# Shaping a minibinder against a SnoaL-like domain

A phenylalanine sits in a loop of the target, a SnoaL-like domain protein from Planctomycetota, and a helix of the 94-residue minibinder lies against it. The site also takes in a neighbouring target helix and the target's C-terminal loop. All structures and binding outcomes here are computational estimates, with no measurement behind them.

Target sequence: MKQYQFIDGLSPAIDTMVTKNVIDFLDEDCILQPGNATPVRGHAAITEVFDNLYAQIQSIKHNIIDDFAVNNSAVYRGTVTYKRFDGSLLTVPFCDVFKIKNNLISEYNIYIDWHQLFVA

Starting binder: SEDEKAVEKLVSVLESMSEEDLREVAEVLSKASGSVRDKVNTVLDAIERLFPSSKPAVKVLKEYAKKNGLLLNRAIYSFLITRLGPKAVPPSFN

Structure prediction before any mutation:
């Protein structure tokens, strides 16, 4: 049994587009690194990151390919598909690196190229 | 439902606005910063300014936005992109 198994629920939670479902995975002082954007800390700031994303897309769906641990980090990689409000789709690869504290995510590092999502 | 009524009220206002005014609303949205609620309120202020007869609807929508600003923000993005095209609302993390 993998020690980070609770993280299996994160991508489905993100895909609900209900921000609280994501926040429930996160330590109160969690640091989110959202791609190459400026890192943010804590539930309030992270809520605004997800709310801002959810405001701009029709839907999101993760497809997890691999997960493993290296030292005290858990890694999840796969593809994510965004549906824009004009109905067009974008599928890009991603890699998430997590640190865990007290069975919650304390660092959430998202490695993804979002450029194509924001080019009309 | 209350959510459906709020979205319908917002869409009714936007449908009554000229394309020129809607492009200004899109510009305001693209430059807005802060929380989703802050962005919605900024956009609603612009709508009221550009379309003053919307003032009673804007008041109701601002009160609703305290509860579910995200729903209104998504409706605004969806309407503007559908009506004006995806380039009308430049993407932003802010």
């Amino acid at each position: 049994m993998k020690q980070y198994q609770f993280i299996d629920g994160l991508s489905p939670a993100i895909d609900t587009m209900v921000t609280k479902n994501v926040i429930d995975f996160l330590d109160e002082d969690c640091i989110l690194q959202p791609g190459n954007a400026t890192p943010v800390r804590g539930h309030a700031a992270i809520t605004e990151v997800f709310d801002n994303l959810y405001a701009q897309i029709q839907s999101i769906k993760h497809n997890i390919i691999d997960d493993f641990a290296v030292n005290n980090s858990a890694v999840y990689r796969g593809t994510v598909t965004y549906k824009r409000f004009d109905g067009s789709l974008l599928t890009v690869p991603f890699c998430d690196v997590f640190k865990i504290k007290n069975n919650l995510i304390s660092e959430y590092n998202i490695y993804i190229d979002w450029h194509q999502l924001f080019v009309a | 439902s209350e959510d459906e009524k709020a979205v319908e009220k917002l869409v009714s206002v936007l449908e009554s606005m000229s394309e020129e005014d809607l492009r200004e609303v899109a510009e305001v949205l693209s430059k807005a910063s802060g929380s989703v609620r802050d962005k919605v309120n900024t956009v609603l202020d612009a709508i009221e300014r550009l379309f003053p007869s919307s003032k009673p609807a804007v008041k109701v929508l601002k009160e609703y936005a305290k509860k579910n600003g995200l729903l209104l923000n998504r409706a605004i993005y969806s309407f503007l992109i559908t009506r004006l095209g995806p380039k009308a609302v430049p993407p932003s993390f802010n």

That phenylalanine is target Phe85, and it faces binder helix 5. Binder helix 3 meets target Glu48, Asp51 and Asn52, while the binder's tail reaches target Trp114 and Phe118. Mutations always belong to the binder. Each variant is built on and compared with the current lead, the best design so far.

## The helical face

What follows from p.Ser35Lys + p.Arg74Glu? Ser35 rests against target Glu48, while Arg74 hydrogen-bonds to the backbone of target Tyr54 and Ile57 and touches Ala55 and Phe85. The variant ranks far lower, with no reliable placement on the target. Glutamate cannot donate arginine's hydrogen bonds, a plausible cause, although either mutation could be responsible.

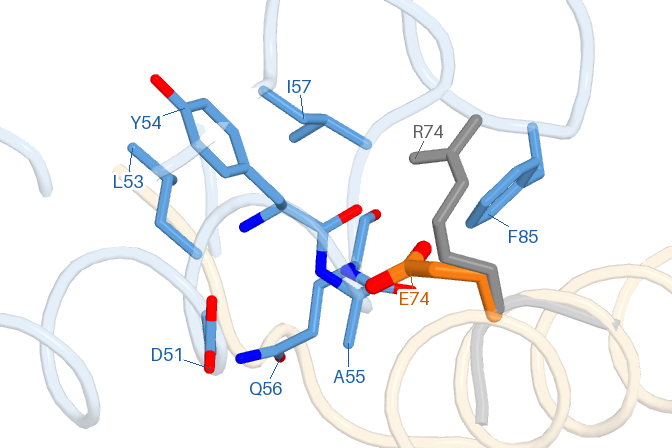
Binder p.Arg74Glu is overlaid on the earlier pose near target Tyr54, Ile57 and Phe85, with the old side chain gray, the new orange and target residues blue. Each close-up shows one of several predicted models, with close polar atoms joined by dashes; some don't hold up in repeat predictions, and the text doesn't count them.

How does p.Tyr77Pro + p.Pro86Lys fare? Tyr77 lies across target Ala55, Gln56 and Phe85, and Pro86 grazes target Asp86. Binding is predicted to be much worse, and the complex is uncertain. Proline probably disturbs helix 5 as well as removing a bridging ring, but its effect is not isolated.

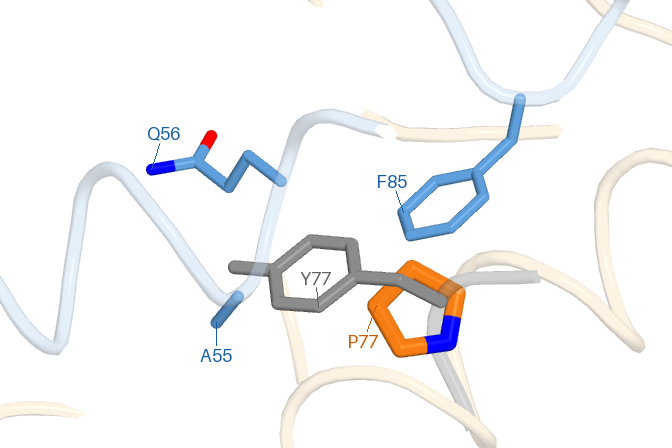
Binder p.Tyr77Pro is overlaid on the earlier pose beside target Ala55, Gln56 and Phe85.

What about p.Val36Ile + p.Leu70Phe? Val36 touches target Asp51 and hydrogen-bonds through its backbone to Glu48; Leu70 meets target Asp51, Tyr54 and Ala55. The pair is predicted to impair binding. No dependable pose emerges, though added bulk against the target helix is a possible reason.

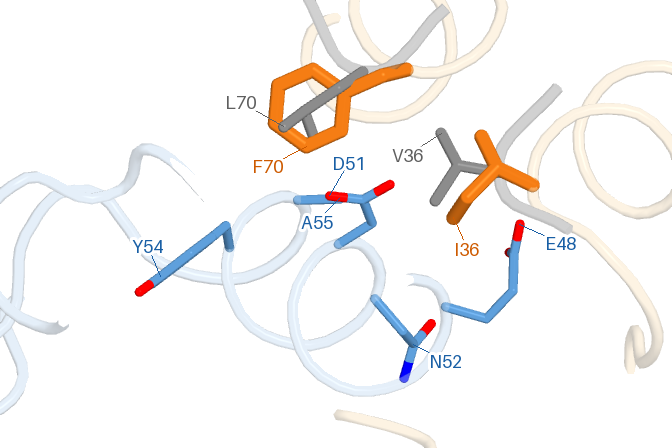
Binder p.Val36Ile + p.Leu70Phe appears with target Glu48, Asp51, Tyr54 and Ala55.

Does p.Ser78Ala matter, where serine sits against target Phe85? The variant ranks higher and becomes the current lead. Alanine keeps the same contact, so the likely advantage is a small, nonpolar side chain that suits an aromatic neighbour and favors a helix.

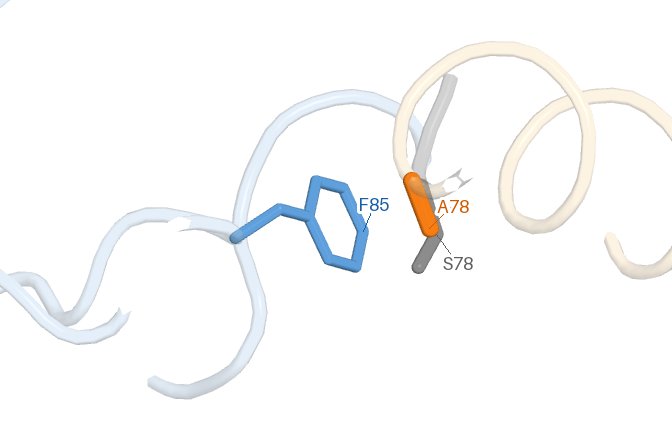
Binder p.Ser78Ala is shown beside target Phe85.

What happens when p.Arg74Val replaces the arginine bonded to the backbone of target Tyr54 and Ile57? The predicted loss is large, and the binder has no convincing position. This single mutation suggests that arginine's reach and hydrogen-bond donors matter, since valine offers neither.

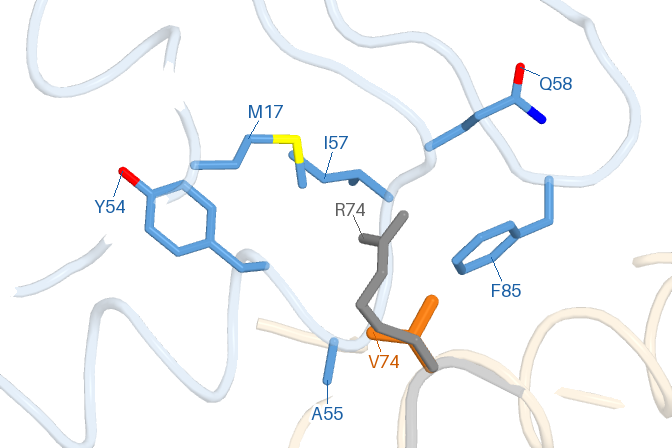
Binder p.Arg74Val is overlaid on the earlier pose near target Tyr54, Ile57 and Phe85.

## The tail and the Phe85 patch

Where does p.Ile81Trp + p.Ser92Leu rank? Ile81 contacts target Phe85 and Asp86, and the Ser92 backbone hydrogen-bonds to target Gln56. It ranks lower. Tryptophan reaches target Arg84, Phe85 and Phe118, and leucine meets Leu53, Trp114 and Phe118. However, binder Leu70 loses target Tyr54 and binder Arg74 loses target Phe85, suggesting that the larger side chains displace helix 5.

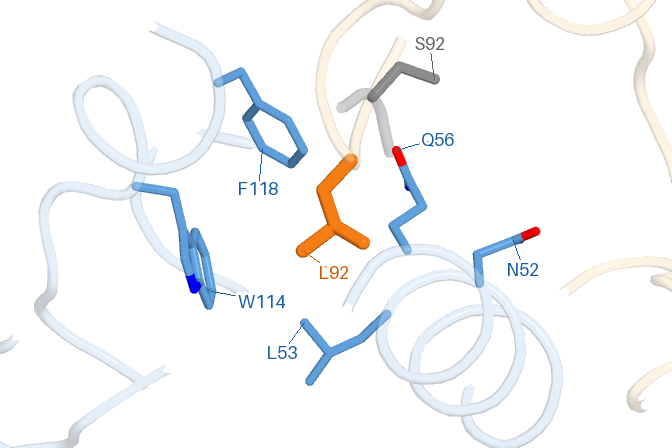
Binder p.Ser92Leu appears among target Leu53, Gln56, Trp114 and Phe118.

What does p.Pro91Gln + p.Ser92His do? Pro91 leans on target Phe118, next to the Ser92 backbone bond to target Gln56. A large predicted gain makes this the current lead. Gln91 keeps the Phe118 contact, hydrogen-bonds to the target's Gln56 backbone and pairs backbone to backbone with Val119. His92 retains the Gln56 bond and touches Val119, while binder Phe93 gains target Pro34, Ala37 and Val49. Replacing proline frees a backbone NH, which may help anchor the tail, but neither mutation is tested alone.

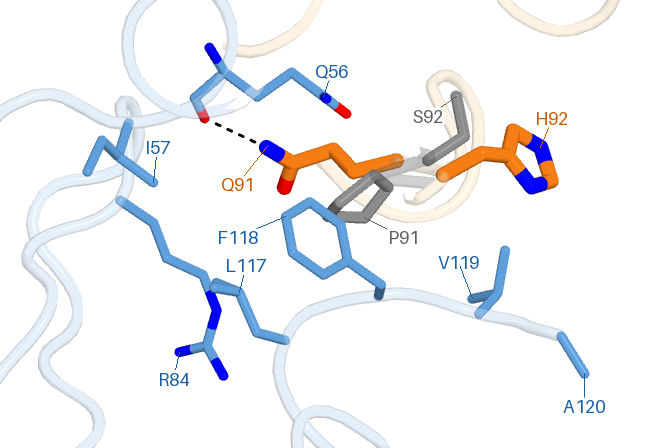
Binder p.Pro91Gln + p.Ser92His is drawn with target Gln56, Phe118 and Val119.

How does p.Ile81Thr + p.Gln91Phe compare? Ile81 touches target Phe85 and Asp86, while Gln91 bonds to target Gln56 and Val119. The variant is expected to be a much weaker binder. Threonine keeps only Phe85, and phenylalanine contacts target Leu53, Gln56, Leu117 and Phe118 without the hydrogen bonds. Extra nonpolar contact apparently cannot replace what the pair removes.

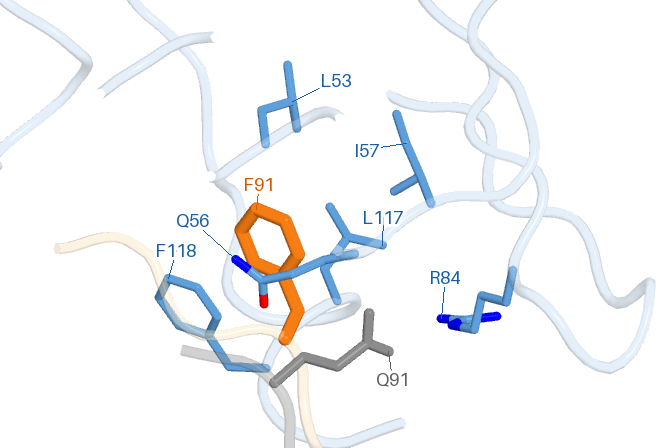
Binder p.Gln91Phe is shown with target Leu53, Gln56, Leu117 and Phe118.

And p.Ile81Leu + p.Gln91His, replacing the same partners of target Phe85, Asp86, Gln56 and Val119? This variant ranks far lower and yields no trustworthy complex. Isoleucine's branching or glutamine's flexible amide may be needed for the fit.

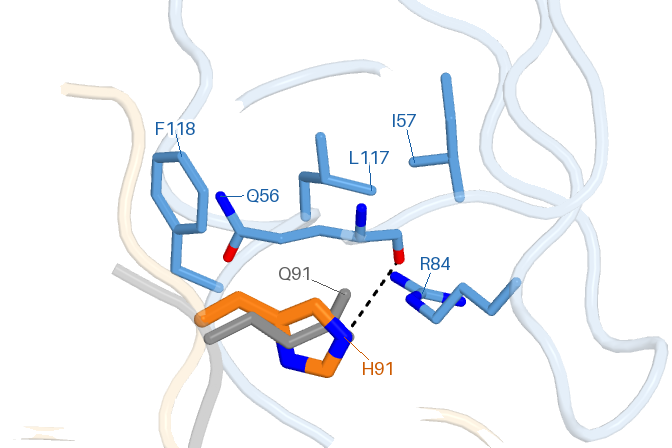
Binder p.Gln91His appears near target Gln56, Ile57 and Phe118.

What comes of p.Ser35Ala + p.Ala78Pro, where Ser35 adjoins target Glu48 and Ala78 meets target Phe85? It is predicted to impair binding greatly, leaving the pose unresolved. Proline lacks the backbone NH that helix 5 would use, making it the likelier cause, though Ser35 changes too.

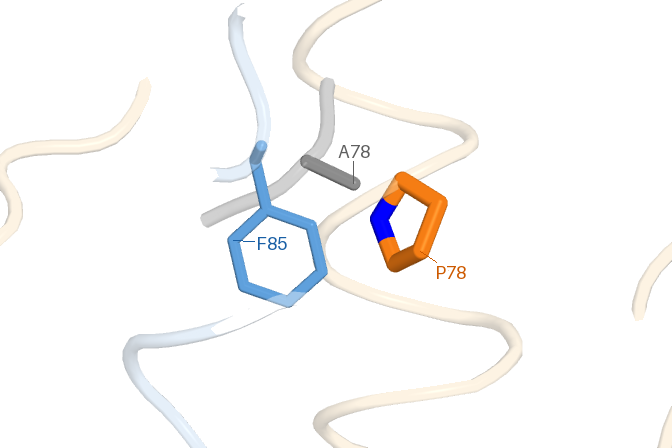
Binder p.Ala78Pro is drawn beside target Phe85.

How does the tail respond to p.His92Gly + p.Asn94Gln? His92 contacts target Gln56 and Val119, and Asn94 hydrogen-bonds to target Asn52. The variant is predicted to bind far worse. Glycine keeps the backbone bond to Gln56, but Gln94 finds no lasting partner and binder Gln91 loses its pairing with Val119. Glycine's flexibility may loosen the tail.

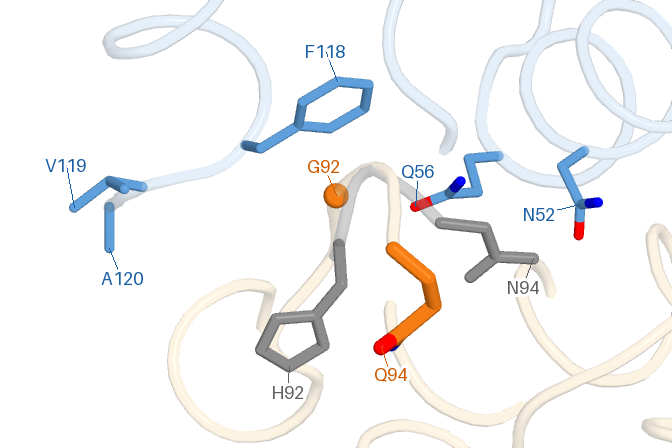
Binder p.His92Gly + p.Asn94Gln appears with target Asn52, Gln56 and Val119.

What of p.Thr82Lys + p.Asn94Gln? Thr82 only brushes target Phe85, while Asn94 bonds to target Asn52. The pair is predicted to improve binding and is carried forward in the current lead. Lys82 still just brushes Phe85, Gln94 skims target Ala37, Thr38, Val40 and Val49, and binder Leu70 loses target Asp51. These contacts do not explain the gain.

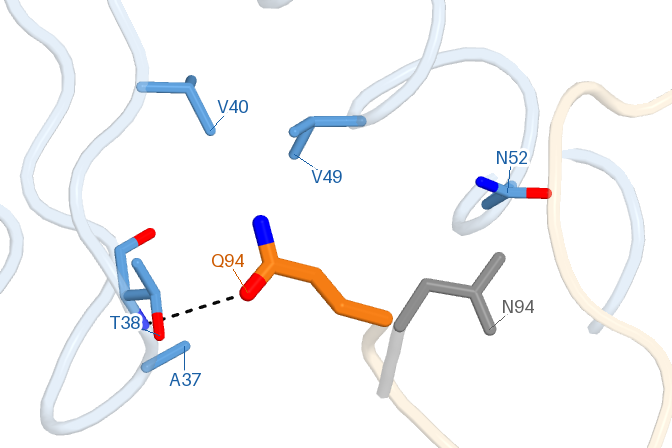
Binder p.Asn94Gln is shown near target Ala37, Thr38, Val40, Val49 and Asn52.

## Along the target helix and its flanking loops

Which way does p.Val36Ile + p.Ile81Arg move the design? Val36 engages target Glu48 and Asp51, and Ile81 lies against target Phe85 and Asp86. It ranks much lower, with no credible binding arrangement. Arginine might seem a match for the aspartate, but losing compact nonpolar contact or crowding position 36 could outweigh any attraction.

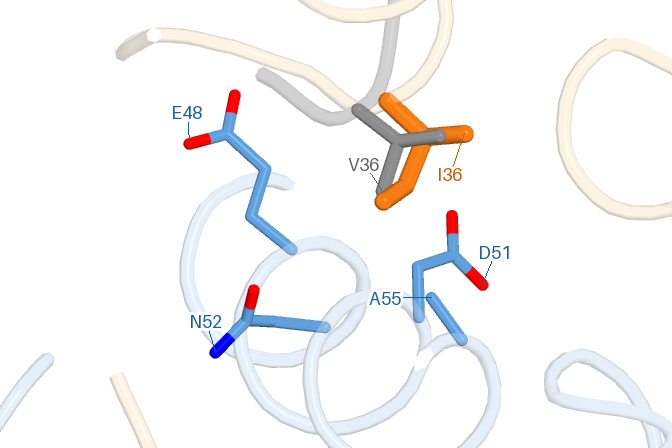
Binder p.Val36Ile appears beside target Glu48, Asp51 and Asn52.

What is the effect of p.Lys39Thr + p.Leu70Met? Lys39 hydrogen-bonds to target Asn52, and Leu70 rests on target Tyr54 and Ala55. The result is a large predicted loss. Methionine keeps those contacts and adds target Asp51, but threonine has no stable partner, perhaps being too short. Binder Arg74 also stops packing against Tyr54 and the tail loses its hold on target Val119, so the disturbance seems to spread.

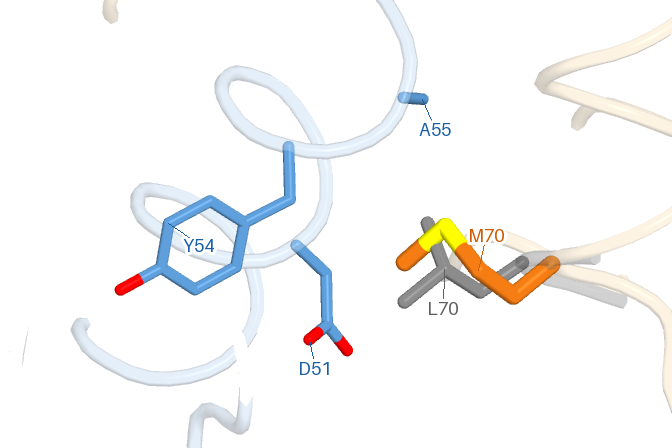
Binder p.Leu70Met is drawn with target Asp51, Tyr54 and Ala55.

How does p.Arg74Gln + p.Phe93Ser turn out? Arg74 bonds to the target backbone at Tyr54 and Ile57; Phe93 nestles among target Pro34, Ala37, Val49, Trp114 and Phe118. A far weaker binder is expected, and its placement is uncertain. Shortening the arginine and removing the ring probably weaken separate anchors, in unknown proportions.

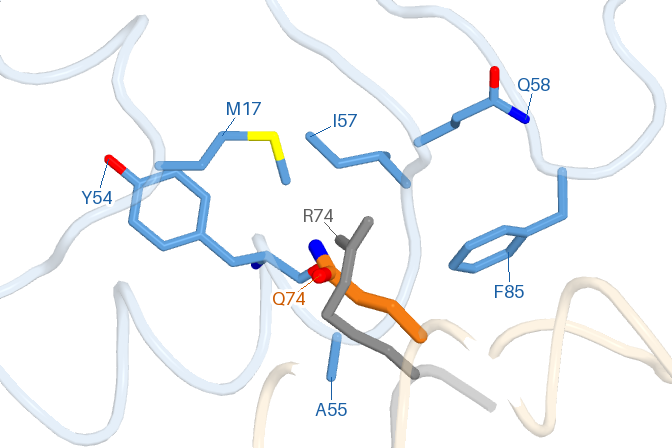
Binder p.Arg74Gln appears near target Tyr54, Ile57 and Phe85.

What does p.Lys39Ser + p.Arg74Phe bring? Lys39 bonds to target Asn52, and Arg74 combines its backbone bonds with packing against target Tyr54 and Phe85. Predicted binding is much worse, with no well-defined complex. A ring might suit those aromatic neighbours, but it cannot donate hydrogen bonds, and serine probably falls short of Asn52.

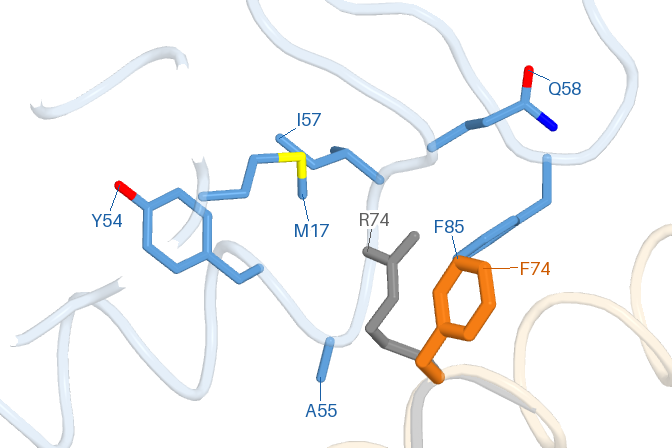
Binder p.Arg74Phe is overlaid on the earlier pose beside target Tyr54, Ile57 and Phe85.

Where does p.Ala78Ile land, enlarging the side chain against target Phe85? It ranks far lower and cannot be placed reliably. Together with the serine and proline variants, this suggests a tight position that prefers a small, helix-friendly residue.

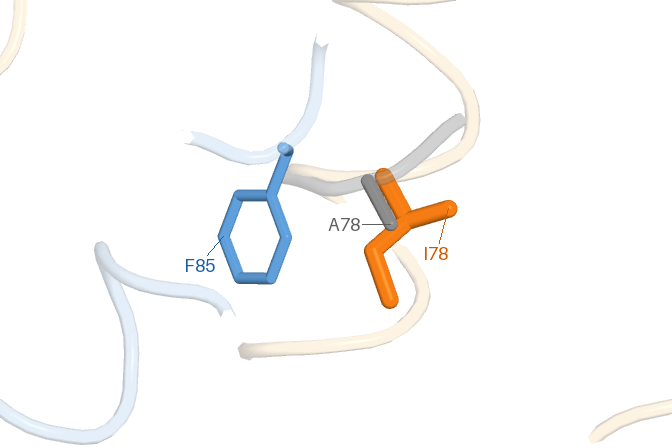
Binder p.Ala78Ile is shown next to target Phe85.

What changes with p.Lys82Tyr + p.Gln94Phe? Lys82 grazes target Phe85, and Gln94 lightly meets target Ala37, Thr38, Val40 and Val49. The pair is predicted to impair binding severely. Tyr82 makes no persistent contact, while Phe94 settles against target Pro34, Ala37, Val49 and Trp114. Binder Phe93 trades target Pro34 for Leu53 and Leu117, and the tail's links to Val119 disappear. The adjacent rings may compete for one patch.

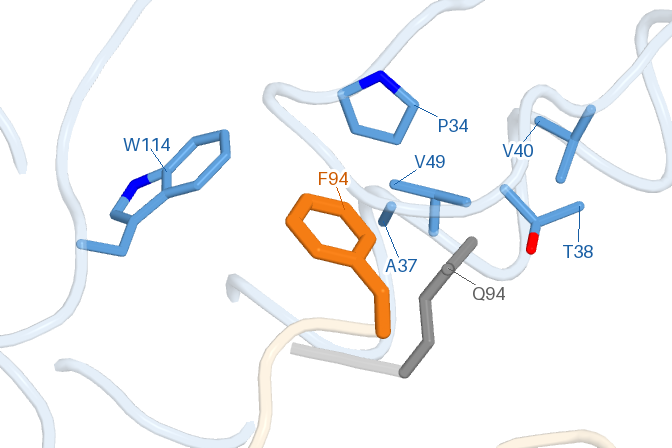
Binder p.Gln94Phe appears among target Pro34, Ala37, Val49 and Trp114.

How does p.Leu70Phe behave alone, where leucine touches target Tyr54 and Ala55? The predicted loss is large, and no clear pose remains. A rigid ring probably fits poorly here, consistent with its earlier pairing with p.Val36Ile.

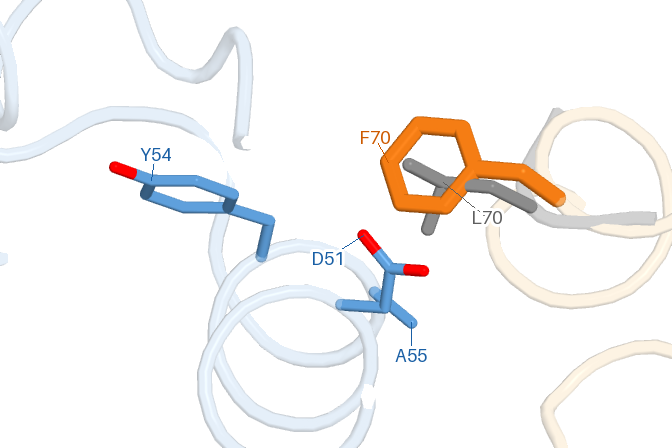
Binder p.Leu70Phe is drawn beside target Asp51, Tyr54 and Ala55.

## The whole interface

The best design carries p.Ser78Ala + p.Thr82Lys + p.Pro91Gln + p.Ser92His + p.Asn94Gln. It ranks far higher than the start, and its interface is predicted with confidence.

Final binder: SEDEKAVEKLVSVLESMSEEDLREVAEVLSKASGSVRDKVNTVLDAIERLFPSSKPAVKVLKEYAKKNGLLLNRAIYAFLIKRLGPKAVPQHFQ

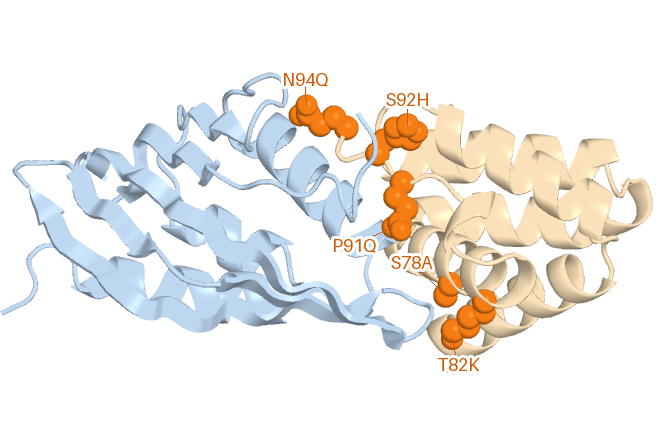
The final complex shows the target in pale blue and the binder in pale orange, with side chains that differ from the start as orange spheres.

On binder helix 5, the predictions favor Arg74, whose long side chain hydrogen-bonds to the target backbone, and a small alanine at 78 against target Phe85. Leucine is preferred to phenylalanine at 70. Aromatic Tyr77 and compact, nonpolar Ile81 complete this face, while Val36 and Lys39 hold helix 3 to the target helix, although the evidence for these four comes from paired mutations.

In the binder's tail, the predictions favor polar Gln91 and His92 together, linked to target Gln56 and Val119, with the Phe93 ring on the hydrophobic patch around target Trp114. They disfavor proline within helix 5, extra bulk at 70 or 78, and variants that put glycine or more large hydrophobic residues in the tail. Added contacts tend to rank poorly when they cost the existing hydrogen bonds to the target's backbone.